# Side-chain swaps in a nanobody against a CVNH domain-containing protein

The target is a CVNH domain-containing protein from Halomonadaceae.

Target sequence: MKAIKVAANAAVLGTCLVSISVGAQQVPRFNVEAHCEQVASISGDSSNMLYNSCIDIEQTAYSGLKGQWSSLPANIQNHCRDVASVTGPGSYSLLESCVDMEVSAGNNRSEFSFD

Starting nanobody, numbered sequentially along the chain: EVKLVESGGGLVQPGGSLRLSCAASGFTGVFDIMGWYRQTPGKQRDLVADITVYGRAYYGDSVKGRFTISRDNTKNTVYLQMNSLKPEDTAVYYCAALSLTVNLSIYWGQGTQVTVSS

The predicted pose of the binder on its target:
Amino acid sequence: MKAIKVAANAAVLGTCLVSISVGAQQVPRFNVEAHCEQVASISGDSSNMLYNSCIDIEQTAYSGLKGQWSSLPANIQNHCRDVASVTGPGSYSLLESCVDMEVSAGNNRSEFSFD
Amino acid sequence: EVKLVESGGGLVQPGGSLRLSCAASGFTGVFDIMGWYRQTPGKQRDLVADITVYGRAYYGDSVKGRFTISRDNTKNTVYLQMNSLKPEDTAVYYCAALSLTVNLSIYWGQGTQVTVSS
């Protein structure tokens, strides 16, 4: 069943339908600390400096995504959520990078030629 | 292929200065983190300093206040200004670049020798 916010029979409820597609309205929730623990150990022993650098990147990416996420086409949201979670915990830096590439590609569609 | 090339190492007297540079080529985009590690024979590489794509820098305790890391994202280049050098700073310094892509990847340069000796 589709989560829905249409108000046909619920307009008089004082709120839109509770069938809210959370993924379509809000940035996905990722376990950033688990991700940055993986990053911190990439070169051997865990590094607090690298962990903090990772958190800084993730926090900045998350903050940027909060402002634009709900205005993105659903296909971009779904595709990039899958891309950003492929490593397990998910990464907002990867989510933002995917979103930027997909939006840019949509604005700059290529054409094929047999010339 | 991604290639990191360090330069700027050498021999310097205690109290002197050196500036290391590392240019990355063969990568589409901007690395999320660039940094410098150092290694002496028989020991693990230690993270000396790193800097995020947004310009925030982090330093190891032994170099804080003496070293300054910076980067130029348009050139995919990271720099390490090393001042007030001490004999214990003698090591091979490796440039590192980290991408938070699908395959969490770290790329290494070949290393440049820094020797602080009278």

Every structure and every shift in binding described here is a computed prediction, untested by experiment.

1. What happens if the nanobody takes the swaps I33->V and D50->G, when I33 in CDR1 rests against target L50, S53 and I57, and D50 in CDR2 hydrogen-bonds to target S53? Predicted affinity decreases sharply, and the starting sequence remains the working design. No reliable binding pose emerges. Shrinking both side chains probably strips away support around target S53.

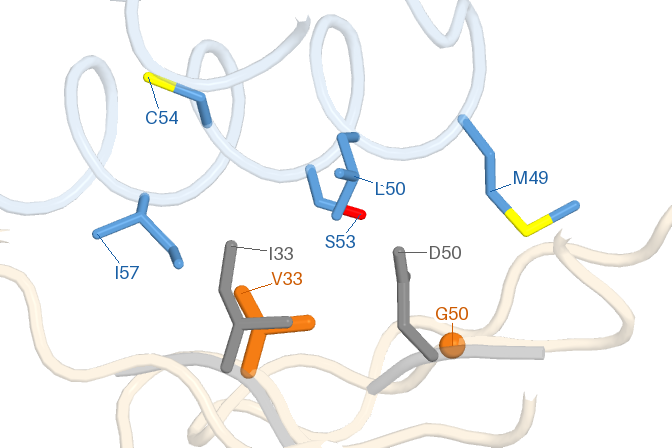
I33->V and D50->G near target L50, S53 and I57, with old side chains gray, new ones orange and target residues blue. Throughout, dashed lines are the polar contacts of just the one model drawn; the text goes by what most predictions agree on, which may be fewer bonds.

2. Nanobody D32 hydrogen-bonds to target S93, while Y58 lies over target M49, N52 and S53 and bonds to the N52 backbone; what comes of D32->S with Y58->D? The pair is predicted to be neutral and is not kept. S32 only grazes target I57, and D58 touches target M49. The lost hydrogen bonds appear dispensable here.

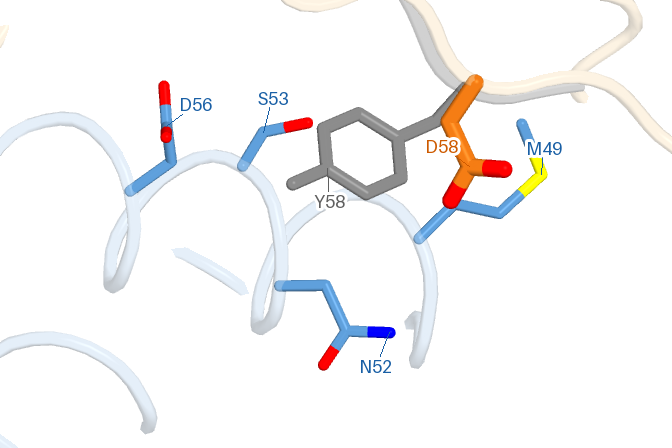
Y58->D beside target M49, N52, S53 and D56.

3. How about R56->N and I106->M, where nanobody R56 forms a salt bridge with target D56, and I106 in CDR3 meets target I42? Predicted affinity is essentially unchanged, so the working design stands. N56 hydrogen-bonds to target D56, and M106 still meets target I42. Each replacement plausibly does enough of the old job.

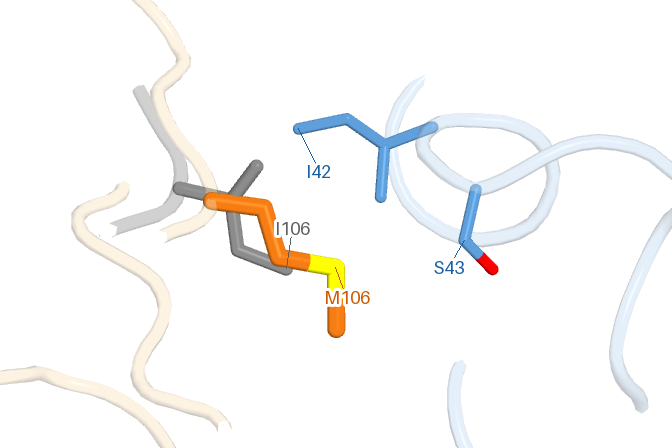
I106->M beside target I42 and S43.

4. In CDR3, L100 touches target V39 and I57, and L104 touches target V39 and I42; what should we expect from L100->F with L104->I? Predicted affinity increases, and both swaps enter the working design. The old contacts persist, while F100 adds target H35 and C54, and I104 adds target H35 and Q38. A broad ring and a differently branched chain seem to fill this largely nonpolar patch more fully, though their contributions are not separated.

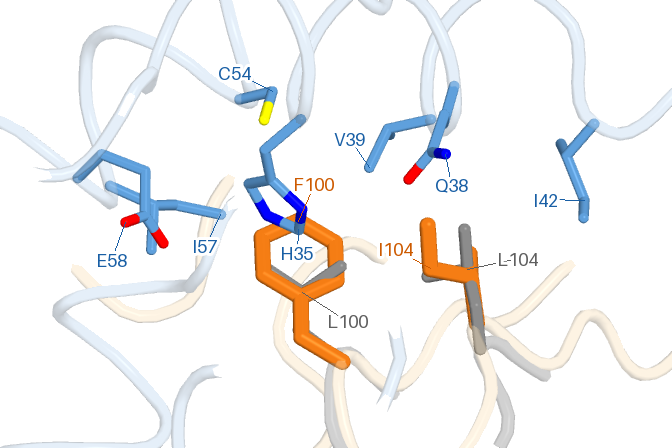
L100->F and L104->I among target H35, Q38, V39, I42, C54 and I57.

5. With nanobody F100 against target H35, V39, C54 and I57, and V102 skimming target V86 and T87, what do F100->H and V102->K do? They are predicted to be strongly deleterious and are dropped. The variant cannot be placed on the target with confidence. A polar ring and a charge may be costly to bury among nonpolar side chains.

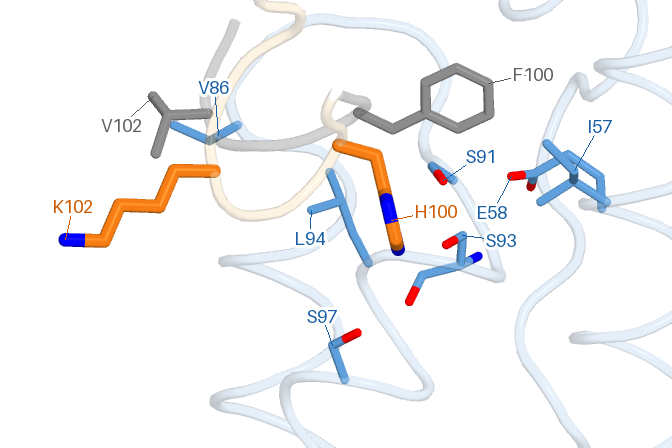
F100->H and V102->K, overlaid on the earlier pose, near target I57, E58, V86 and L94.

6. What follows from D50->H and Y59->I in CDR2, given that D50 bonds to target S53 and Y59 just brushes target M49? The pair is predicted to impair binding severely and is set aside. H50 keeps the bond and reaches target M49, while I59 has no stable partner. However, nanobody I33 loses target L50 and S53, and T52 also loses target S53, suggesting that the bulkier histidine pries its neighbors away.

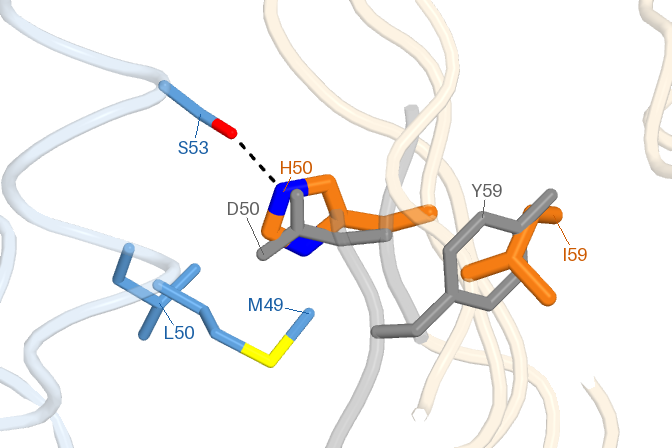
D50->H and Y59->I near target M49, L50 and S53.

7. Nanobody T52 sits against target S53 and I57, and Y54 touches target I57 and T60 while hydrogen-bonding to target E96; how do T52->V and Y54->R fare? Predicted binding holds about level, and neither is adopted. V52, similar in shape to threonine, keeps the same contacts. R54 gives up target I57 but retains T60 and forms a salt bridge with E96, while nanobody Y58 gains a hydrogen bond to target D56. These gains may offset the lost packing.

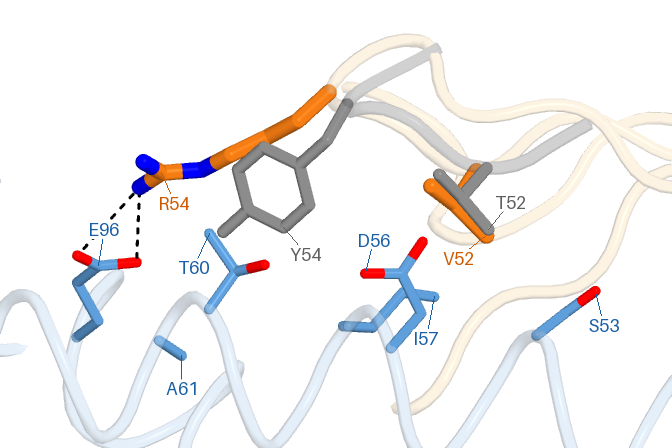
T52->V and Y54->R near target S53, I57, T60 and E96.

8. What if Y54->F removes the hydroxyl that bonds to target E96, while R56->N replaces the salt-bridge partner of target D56? Predicted affinity decreases, leaving the working design as it is. F54 still touches target I57 and T60 but loses the bond, and N56 hydrogen-bonds to target D56. Since R56->N is tolerated in trial 3, the missing link to target E96 is the likelier cause, although the two losses may compound.

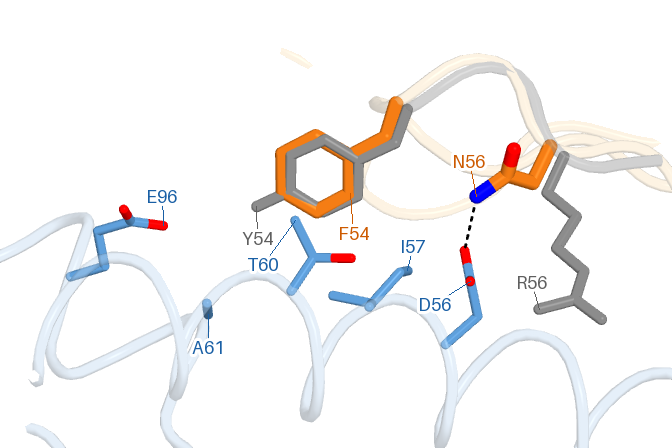
Y54->F and R56->N beside target D56, I57, T60 and E96.

9. Nanobody D50 bonds to target S53, and Y58 covers target N52 and S53; where do D50->T and Y58->T lead? This combination is predicted to be deleterious and is discarded. T50 preserves the hydrogen bond, while T58 contacts only target M49. Losing the tyrosine costs nothing evident in trial 2, so suspicion falls on position 50, where a hydrogen bond alone may not suffice.

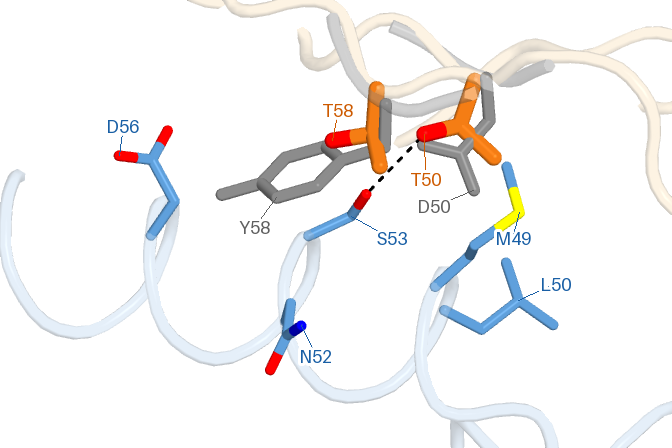
D50->T and Y58->T near target M49, N52 and S53.

10. How does the nanobody respond to I33->F and T101->L, with I33 nestled against target L50, S53 and I57, and T101 in CDR3 scarcely reaching target L94? Predicted affinity decreases steeply, and the swaps are left behind. There is no trustworthy pose to inspect, but a phenyl ring may be too large for the space that isoleucine occupies.

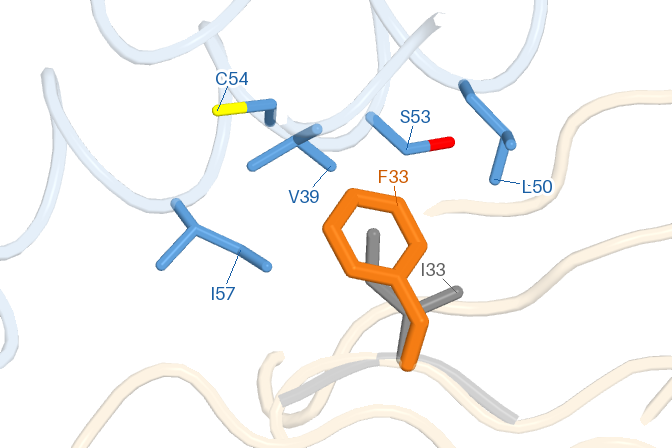
I33->F, overlaid on the earlier pose, among target L50, S53, C54 and I57.

11. What is the effect of F100->L with N103->E, when F100 spans target H35, V39, C54 and I57, and N103 lightly touches target T87? The swaps are predicted to impair binding, so F100 and N103 stay. L100 reaches only target V39, and E103 makes no lasting contact. Nanobody D32 also loses its bond to target S93, and I104 loses target H35. This supports a role for the ring, though the added charge could contribute.

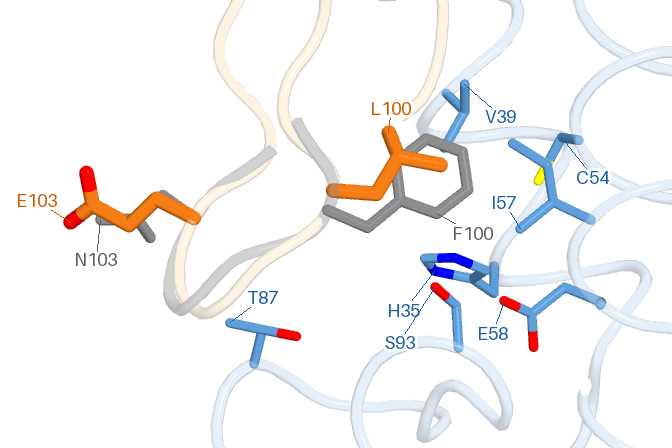
F100->L and N103->E near target H35, V39, C54, I57 and T87.

12. Nanobody T52 lies against target S53 and I57, and N103 at the edge of target T87; what might T52->E and N103->H bring? A large decrease in predicted affinity rules them out. The bound arrangement is uncertain, so contacts offer no explanation. Plausibly, the longer, charged glutamate fits poorly beside target I57 and the acidic target D56.

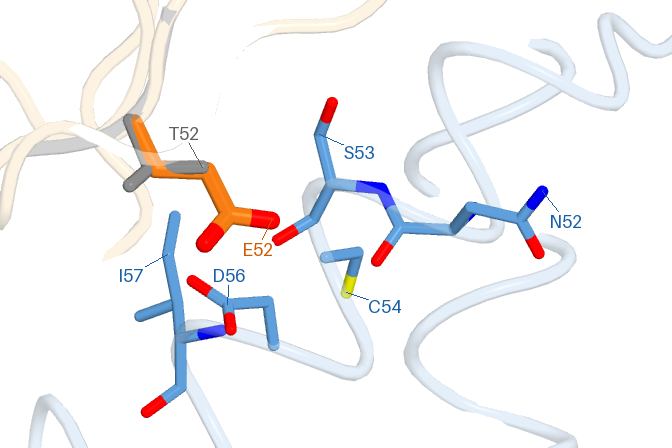
T52->E, overlaid on the earlier pose, near target S53, D56 and I57.

13. What about V102->I and I106->L in CDR3, where V102 grazes target V86 and T87, and I106 leans on target I42? Together they are predicted to be deleterious, and neither is retained. I102 touches target T87 and makes a backbone hydrogen bond with it, while L106 meets target I42 and S43. These added contacts do not explain the decline.

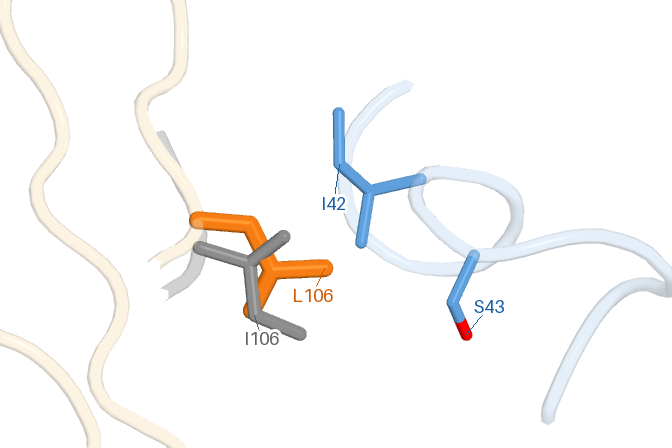
I106->L beside target I42 and S43.

14. D32 in CDR1 bonds to target S93, and L98 in CDR3 now rests on target L50; what results from D32->N with L98->I? The pair is predicted to improve binding and joins the working design. N32 keeps the hydrogen bond without the charge, and I98 touches both target I42 and L50. Broader nonpolar packing could be responsible, as could shedding a negative charge near an acidic target surface.

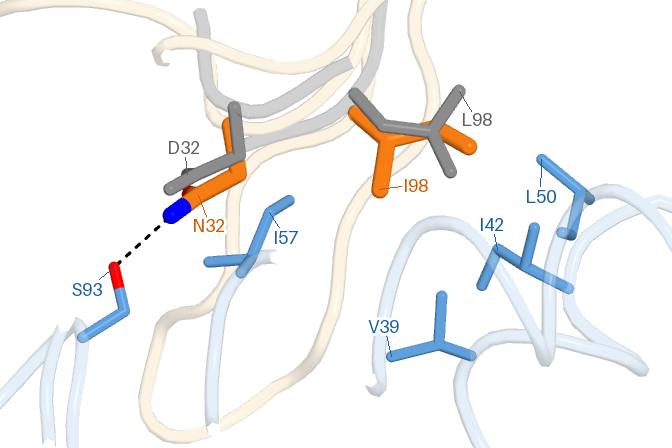
D32->N and L98->I near target I42, L50 and S93.

15. How do D50->N and I104->V play out, given D50's bond to target S53 and I104's contacts with target H35, Q38, V39 and I42? Predicted affinity decreases, and the working design is unchanged. N50 maintains the bond, but the shorter V104 loses target H35 and Q38. Either that reduced reach or the loss of aspartate may account for the result.

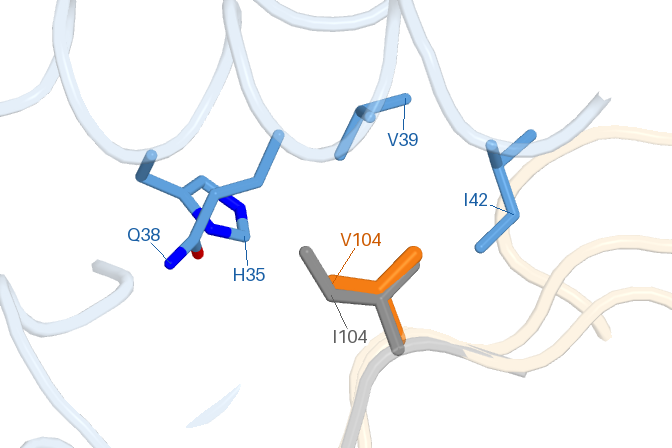
I104->V beside target H35, Q38, V39 and I42.

16. Nanobody T52 contacts target S53 and I57, and Y54 engages target I57, T60 and E96; what happens with T52->M and Y54->V? They are predicted to impair binding greatly and are not carried forward. No dependable pose is found. Methionine may crowd a small site, while valine can offer target E96 no side-chain hydrogen bond.

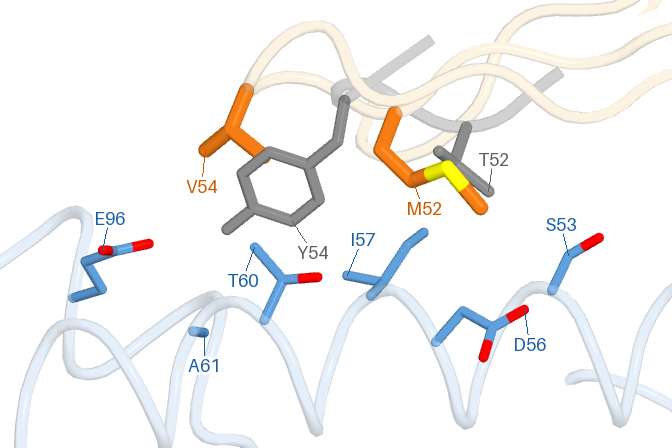
T52->M and Y54->V near target S53, I57, T60 and E96.

The best design overall comes from trial 14 and carries D32->N, L98->I, L100->F and L104->I. Its predicted binding is far better than that of the starting nanobody, with moderate confidence in the modelled interface.

Final sequence: EVKLVESGGGLVQPGGSLRLSCAASGFTGVFNIMGWYRQTPGKQRDLVADITVYGRAYYGDSVKGRFTISRDNTKNTVYLQMNSLKPEDTAVYYCAAISFTVNISIYWGQGTQVTVSS

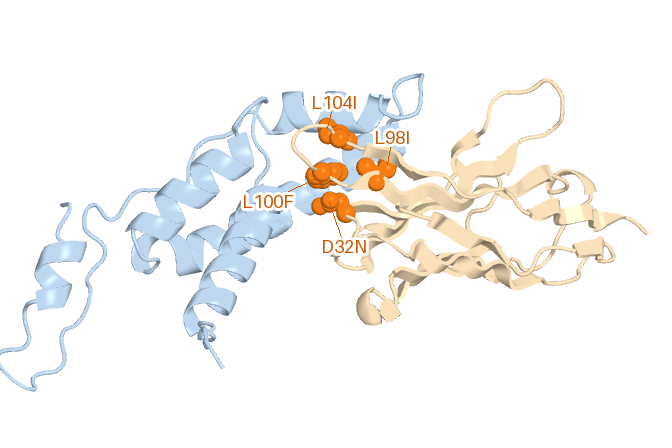
The whole final complex, with the target pale blue, the nanobody pale orange and the side chains that differ from the start as orange spheres.

What, then, does this target want from a binder? The predictions favor well-fitted nonpolar side chains in CDR3: phenylalanine at 100 against target H35, V39, C54 and I57, and isoleucines at 98, 104 and 106 around target I42. In CDR1, they favor isoleucine at 33 against target L50, S53 and I57, with asparagine at 32 bonding to target S93.

In CDR2, the predicted preferences are aspartate at 50 facing target S53, a small branched residue at 52, and a side chain at 54 that can bond to target E96, such as tyrosine or arginine. Nanobody positions 56 and 58 appear more forgiving.

The predictions argue against resizing nanobody position 33, replacing D50, lengthening 52, shortening 104, or putting a polar ring at 100 together with a charge at 102. Because every trial pairs two swaps, these preferences for individual positions remain inferences.